# Mutants of a minibinder against lysozyme

The target is lysozyme from Hyphomicrobiales.

Target sequence: MDDDLLNLIRKHEGFRASAYRDTRGYLTIGYGRLIDARRGGGITRQEAEFLLAGDTKRAEATVRALYHGADGFTAARYNALVSMAFNLGRGGMRRFTNMSAAIACNDWELAADEALNSVWARQVPARAHEIARALRGS

Starting binder sequence: MIFEEKPIKVKVGDREETLKAKVERLEKKGDRYIFAVKVINEKGQEIPIYAIASEKGIKAGLFKGDLKISEEDKELAKEAAKKLAKIVVKELQ

The two are predicted to dock like this:
Amino acid sequence: MDDDLLNLIRKHEGFRASAYRDTRGYLTIGYGRLIDARRGGGITRQEAEFLLAGDTKRAEATVRALYHGADGFTAARYNALVSMAFNLGRGGMRRFTNMSAAIACNDWELAADEALNSVWARQVPARAHEIARALRGS
Amino acid sequence: MIFEEKPIKVKVGDREETLKAKVERLEKKGDRYIFAVKVINEKGQEIPIYAIASEKGIKAGLFKGDLKISEEDKELAKEAAKKLAKIVVKELQ
Repeated sequence: MDDDLLNLIRKHEGFRASAYRDTRGYLTIGYGRLIDARRGGGITRQEAEFLLAGDTKRAEATVRALYHGADGFTAARYNALVSMAFNLGRGGMRRFTNMSAAIACNDWELAADEALNSVWARQVPARAHEIARALRGS
Repeated sequence: MIFEEKPIKVKVGDREETLKAKVERLEKKGDRYIFAVKVINEKGQEIPIYAIASEKGIKAGLFKGDLKISEEDKELAKEAAKKLAKIVVKELQ
């Protein structure tokens, strides 16, 4: 890869971490990457897999920061909590205080019930029920 | 009061310590009382403990996953939180 070429393009395009509209009004992000579907924009599957790996690591970090003993969770419970954290972010996960109390006390039935007792569960019912089932361990 | 910091004497194995414990939040959920307890050990470490009291007894667990704490200090903090939760439940009855 030619570093002088990449630096020139970085200079000319600039970096925007959030979506913005280009001079023609089309959604763009990063170094001038078109993401507006109206013009065929987007990311490739390979690029999406790269983002997924990083985003999943962030969700794992959330679960490990919030839950002491995460190393001892079953894979099903750990993965369910990571999936939930991926969807909600750290701030959203922190609002599940009764679920967190249940997990800290190793009460997985209550943890599943409290995950379902939420606005989040009403917004994404199929996902929330799958996650609750995994928390119970059934 | 129930939200006042209290000294709680606890013993785990041969170790006996007096820890400071304070209920920061209490919620009744069906037949359970859910406690958020802040425990401060003799090292000055703040240890967040959840406790759940029910007819089956009182369970407690450390919540914060990034806290570096020995197993012995963790068990002392859990016992302090359980003792405080028991006191508060009796006062509510």

All structures and binding outcomes here are computed predictions, not laboratory measurements.

## The sheet face and its rim

Y50I in the binder produces far looser predicted binding than the parent sequence, meaning the best design so far, which is here the starting one. Binder Y50 sits on strand 4 and lays its ring against S100, A101 and A104 of a target helix. With isoleucine there, the binder cannot be placed reliably on the target, so there are no new contacts to compare. These small target side chains probably leave a shallow surface that a broad aromatic ring covers better than a shorter, branched group. Y50 stays.

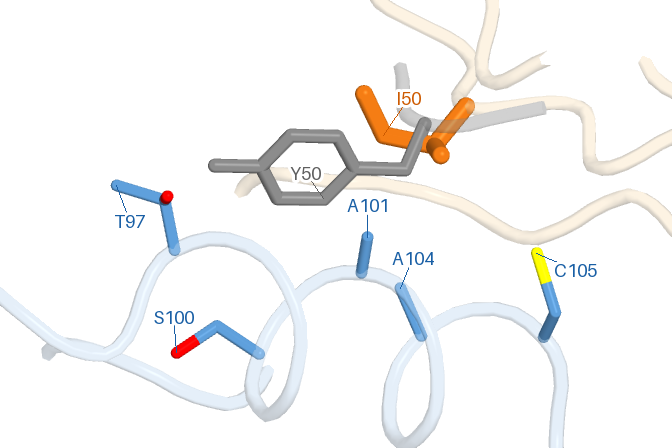
Binder Y50I near target T97, S100, A101, A104 and C105, with the old side chain in gray, the new one in orange and target residues in blue. The close-ups each come from a single predicted structure, whose polar contacts are dashed; the text goes by what most predictions agree on, which may be fewer bonds.

The R32V change hurts predicted binding. From strand 3, binder R32 forms a salt bridge with target D107 and rests against target L110. Valine is short and uncharged, and holds no lasting contact with the target. The cost likely comes from losing the charge pair, the packing or both, and the mutation is dropped.

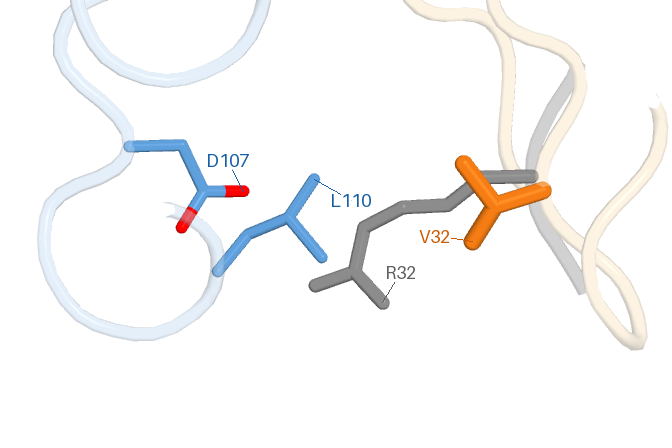
Binder R32V beside target D107 and L110.

Carrying P7E/K59R, the binder forms a modelled interaction that about matches that of the parent sequence. Binder position 7, on strand 1, does not engage the target as either proline or glutamate. On strand 5, binder K59 lies against target C105, whereas R59 hydrogen bonds to the backbone of target N106. This may be an even trade of contacts, though neither mutation is tested alone. Neither is kept.

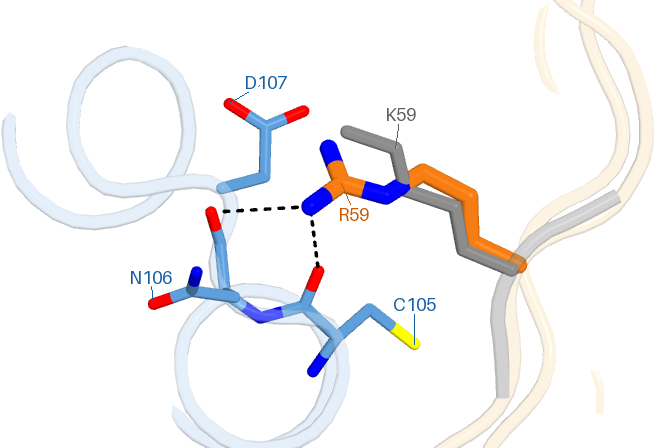
Binder K59R with target C105, N106 and D107.

R25T likely makes the binder neither tighter nor looser than the parent sequence in the prediction. Binder R25, on strand 2, only grazes target T97 and N98, and the shorter threonine has no steady partner. So light a contact seems to contribute little in this design. R25 remains.

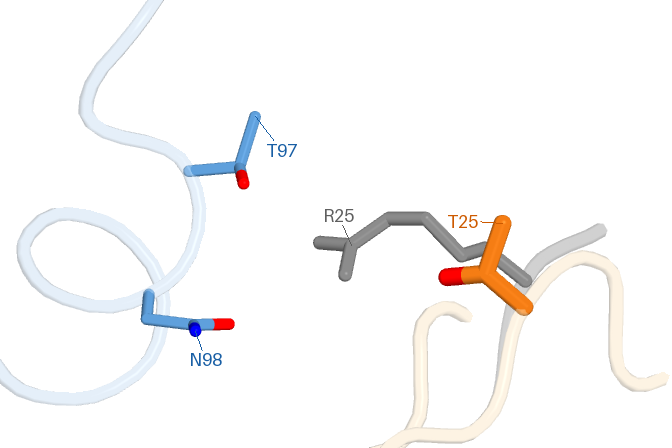
Binder R25T near target T97 and N98.

I69V in the binder is expected to leave affinity for the target about intact. Binder I69 lies in a loop and brushes target H68. Valine, one carbon smaller, gives up that touch, which suggests that this position is peripheral to the interface. The parent sequence is unchanged.

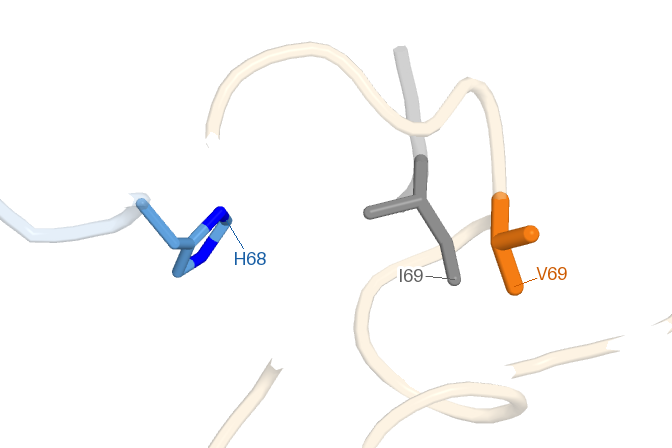
Binder I69V next to target H68.

## Strand 2 and the region facing target H68

The binder carrying K29Y roughly matches the parent sequence in predicted binding. On strand 2, binder K29 makes a salt bridge with target E114. Tyrosine replaces it with a hydrogen bond to the same residue, and its ring leans on target L110 and E114. The new contacts plausibly make up for the lost charge pair, so a positive charge does not appear essential here. K29Y is not carried forward.

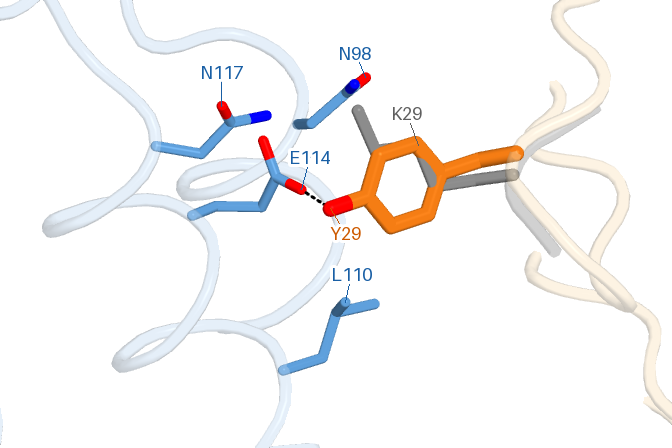
Binder K29Y among target N98, L110, E114 and N117.

R25L/A51R/F63T, compared with the parent sequence, produces far looser computed binding. In the parent, binder R25 skims target T97 and N98, and binder A51, on strand 4, skims target C105. The binder's loop residue F63 does more: it presses against target L66, Y67 and S100, and its backbone hydrogen bonds to that of target H68.

The mutant has no dependable bound arrangement. Losing the aromatic ring could matter, as could fitting a long, charged arginine where an alanine was, but the effects cannot be separated. All three mutations are discarded.

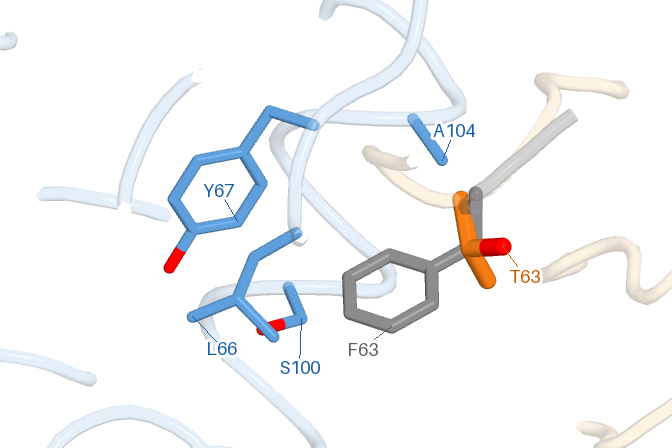
Binder F63T, with the mutant laid onto the earlier design's pose, near target L66, Y67, S100 and A104.

The K29R change helps predicted binding. Binder R29 keeps the salt bridge that lysine makes with target E114 and also packs against that glutamate. Arginine ends in a broad, flat guanidinium group, which may let it supply both charge and contact surface in this design, where lysine offers mainly the first and tyrosine the second. The K29R mutant becomes the parent sequence.

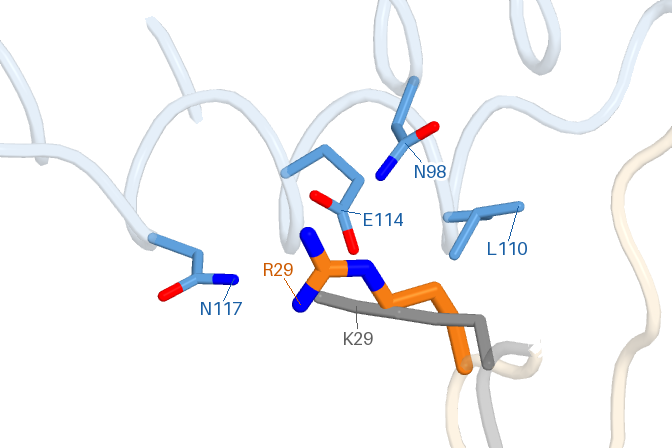
Binder K29R among target N98, L110, E114 and N117.

Carrying L62T/K74I, the binder forms an interaction predicted to be stronger than that of the parent sequence. Binder L62, on strand 5, and K74, on helix 1, both rest on target H68 beforehand. Afterwards neither does: T62 just reaches target A104, and I74 has no stable contact with the target.

The gains appear elsewhere. Binder I52 now meets target L110, and binder F63 picks up packing on target Y67 and I103, while binder Y50 loses its contact with target S100. The binder may be settling differently against the target's nonpolar side chains, but neither mutation can be credited alone. Both join K29R in the parent sequence.

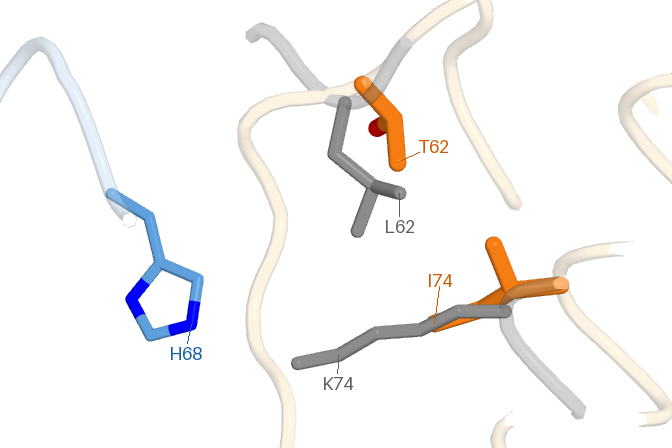
Binder L62T/K74I around target H68.

R29K/T62L/F63G likely makes the binder tighter than the parent sequence, as modelled. Two of these mutations restore starting residues. Binder K29 keeps the salt bridge with target E114 without arginine's extra packing, and binder L62 returns to target H68. F63G removes a ring that lies against target Y67, S100, I103 and A104, leaving a glycine that only brushes target L66.

Around these changes, binder Y50 regains target S100, binder K59 settles on target C105, and binder G65 forms a backbone-to-backbone hydrogen bond with target A65. Binder I34 and I52 lose target L110, and I52 also loses target A102. Glycine's small size and flexibility may let the loop and sheet seat more favorably, although F63G is not tested alone. This mutant becomes the parent sequence, and K74I is retained.

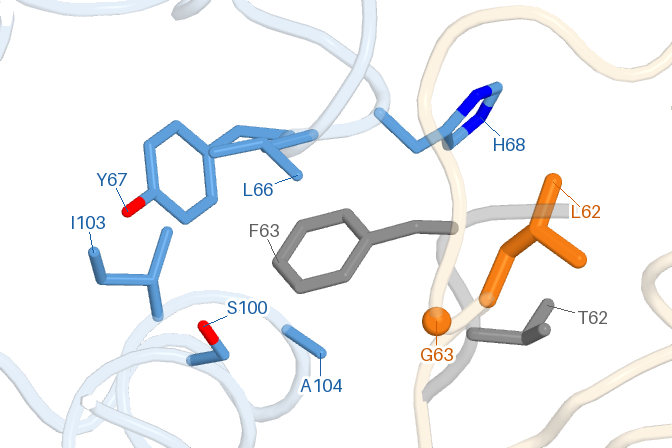
Binder F63G and T62L with target L66, Y67, H68, S100, I103 and A104.

## Strands 3 to 5, from target D107 to H68

R32N/Y50I in the binder is expected to lower affinity for the target sharply. The salt bridge from binder R32 to target D107 disappears, and N32 merely grazes target L110. Binder I50 still covers target A101 and A104 but misses S100. On strand 2, binder R25 loses its hydrogen bonds to target T97 and N98, and binder E27 loses its bond to N98. A new hydrogen bond from binder E71 to target H68 evidently does not compensate. The result agrees with the earlier single mutants at positions 32 and 50, and the parent sequence stands.

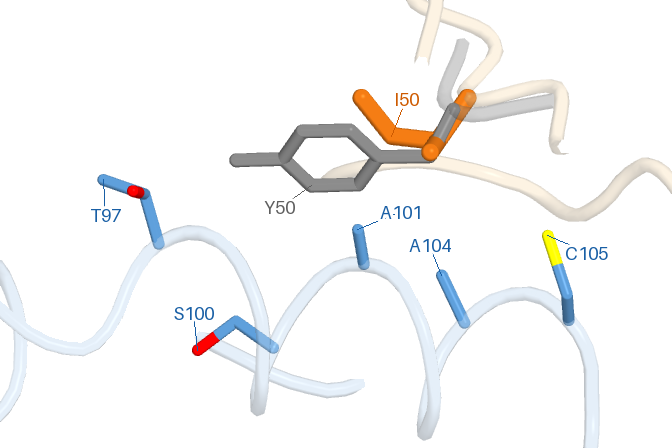
Binder Y50I against target T97, S100, A101, A104 and C105.

The binder carrying R32E/D66P/E71D falls far short of the parent sequence in computed binding. Binder E32 puts a negative charge close to target D107, turning an attractive pair into a presumably repulsive one, although binder K59 now forms its own salt bridge with D107. In the binder's loop, D66 rests on target A65, whereas P66 only skims target R64 and A65. On helix 1, shortening binder E71 to aspartate removes a faint touch on target H68. Charge reversal is a plausible cause, but proline's restricted backbone could contribute too. None of the mutations is kept.

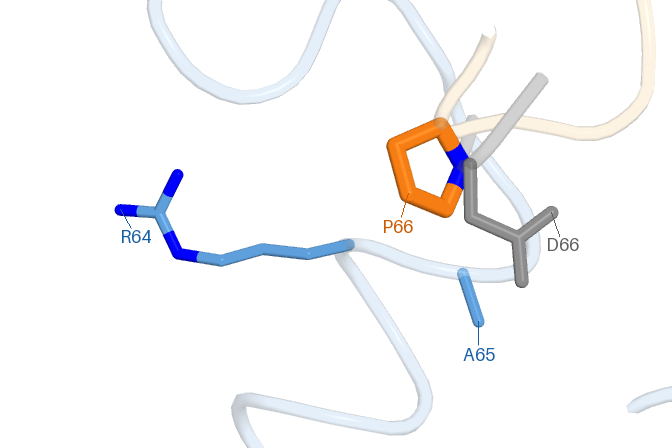
Binder D66P beside target R64 and A65.

A51L/L62R produces much looser predicted binding than the parent sequence. The mutated residues keep their partners: binder L51 grazes target C105 as alanine does, and binder R62 lies on target H68 as leucine does. Nearby, binder I52 gains contact with target A102, D107 and L110. Meanwhile binder K59 leaves target C105, and the hydrogen bonds from binder R25 to target T97 and from binder G65 to target A65 are lost. The larger side chains may shift the sheet, but the contacts do not clearly explain so large a drop. The mutant is set aside.

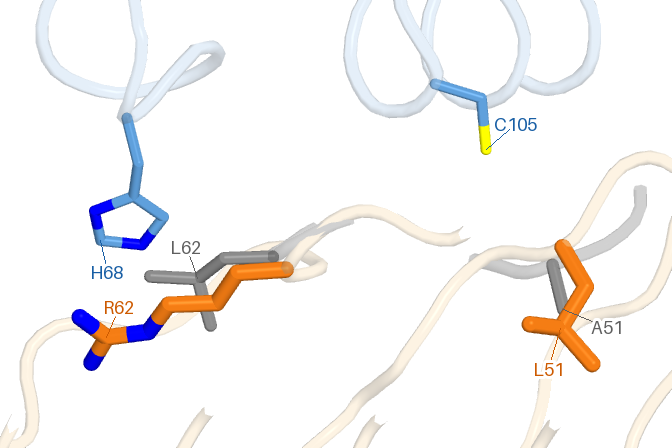
Binder L62R and A51L with target H68 and C105.

The R32A/L62F change hurts modelled binding. Binder A32 cannot reach target D107, so the salt bridge is gone, while binder F62 takes over leucine's packing on target H68. New backbone hydrogen bonds link binder G63 to target H68 and binder D66 to target A65, and binder E71 also bonds to H68. The decline despite these additions fits the earlier losses on replacing R32, though a cost from L62F cannot be excluded. Neither mutation goes forward.

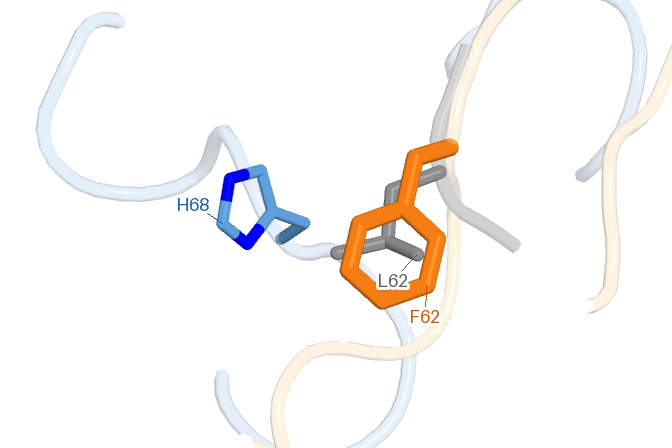
Binder L62F next to target H68.

## The loop after strand 5 and the strand 2 edge

Carrying K64R, the binder forms a predicted interaction on a par with that of the parent sequence. Lysine and arginine at this binder loop position both make only glancing contact with target A65, L66 and H68. The charge is conserved and no new partner appears, which probably explains the even result. K64 stays.

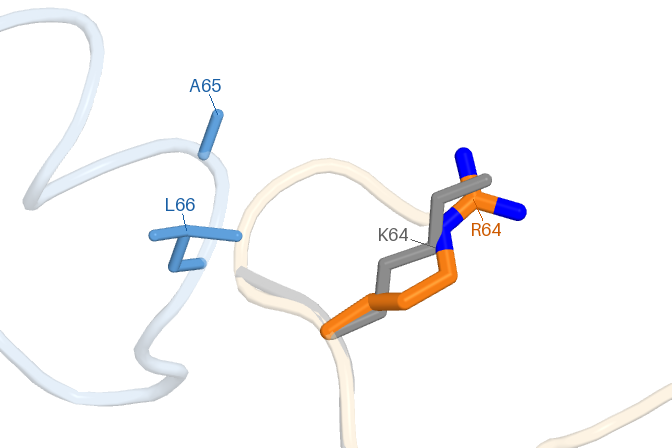
Binder K64R near target A65 and L66.

E27P/K29R is predicted to make the binder neither tighter nor looser than the parent sequence. Binder E27 hydrogen bonds to target N98, and P27 keeps a link to that residue through a backbone hydrogen bond. Binder R29 holds the salt bridge with target E114 and adds packing on target L110 and E114.

Binder L26 and Y50 gain contact with target T97, but binder R25 loses its hydrogen bonds to target T97 and N98. Gains and losses may cancel, or the earlier benefit of K29R may depend on the surrounding sequence. The pair is not adopted.

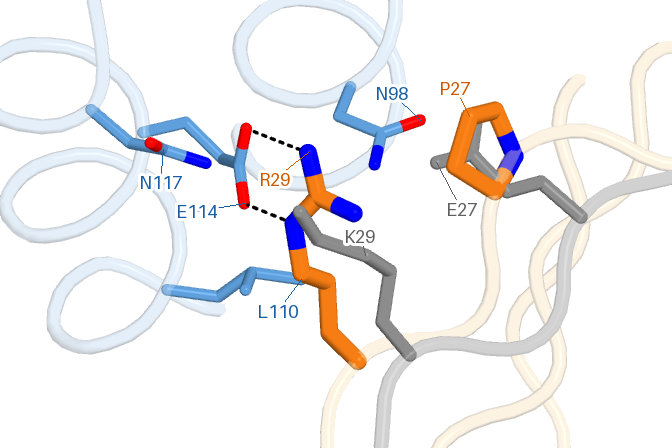
Binder K29R and E27P with target N98, L110, E114 and N117.

G63A/K64D in the binder is expected to leave affinity essentially intact. Binder A63 brushes target L66 as glycine does, and binder D64 keeps lysine's light contact with target A65, L66 and H68. Binder D66 gains a salt bridge with target R90, binder I34 meets target L110, and binder I52 meets target A102, while binder R25 loses its hydrogen bond to target T97. The loop thus seems to tolerate an added methyl group together with a charge reversal. The parent sequence is retained.

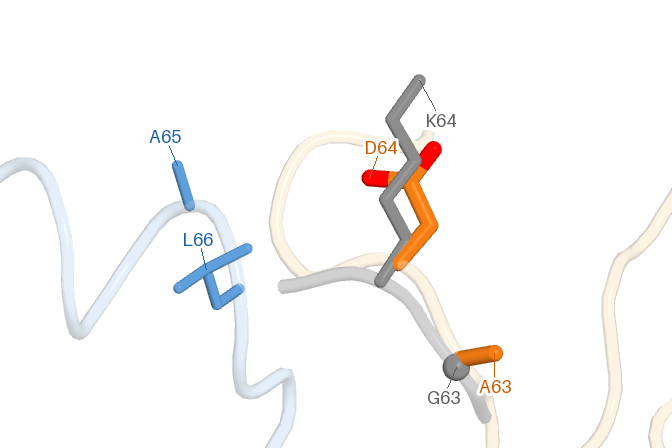
Binder K64D and G63A near target A65 and L66.

## The interface as a whole

The best design overall is the one produced by R29K/T62L/F63G, which differs from the start only by F63G/K74I. Its predicted binding is far better than that of the starting design, and its interface is modelled with confidence.

Final binder sequence: MIFEEKPIKVKVGDREETLKAKVERLEKKGDRYIFAVKVINEKGQEIPIYAIASEKGIKAGLGKGDLKISEEDIELAKEAAKKLAKIVVKELQ

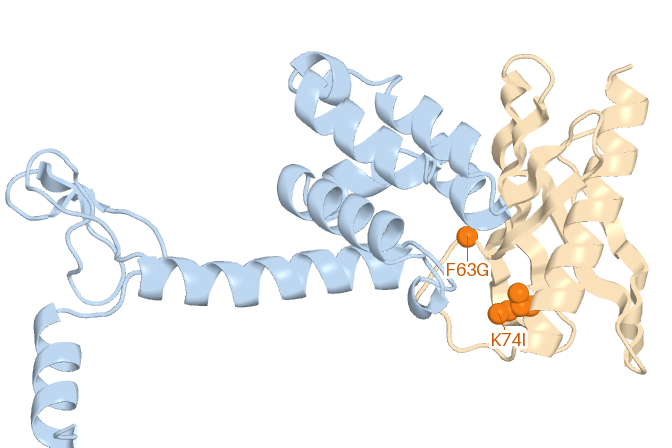
The whole final complex, with the target in pale blue, the binder in pale orange and the side chains that differ from the start as orange spheres.

The predictions favor a binder that lays its sheet across the target surface from T97 to E114. The clearest preferences are a broad tyrosine at binder position 50, covering target S100, A101 and A104, and a long, positive arginine at position 32, paired with target D107. Binder position 29 suits a side chain that can reach and bond to target E114: lysine, tyrosine and arginine all serve, with arginine ahead in one background. In support, binder R25 and E27 hydrogen bond to the target's T97 and N98 patch, binder I34 rests on N98, and binder I52 and K59 lie against target C105.

Opposite target A65 to H68, the favored design has binder L62 on H68, a small residue at binder position 63, a backbone hydrogen bond from binder G65 to A65, and binder D66 resting on A65. It also carries I74, although the evidence for positions 62, 63 and 74 comes only from combined mutations.

The predictions argue against trading binder Y50 for isoleucine and against a short, neutral or acidic residue in place of binder R32. Bulky residues at binder position 51 also deserve caution, since both mutants carrying one are predicted to bind far worse, though each has other mutations too.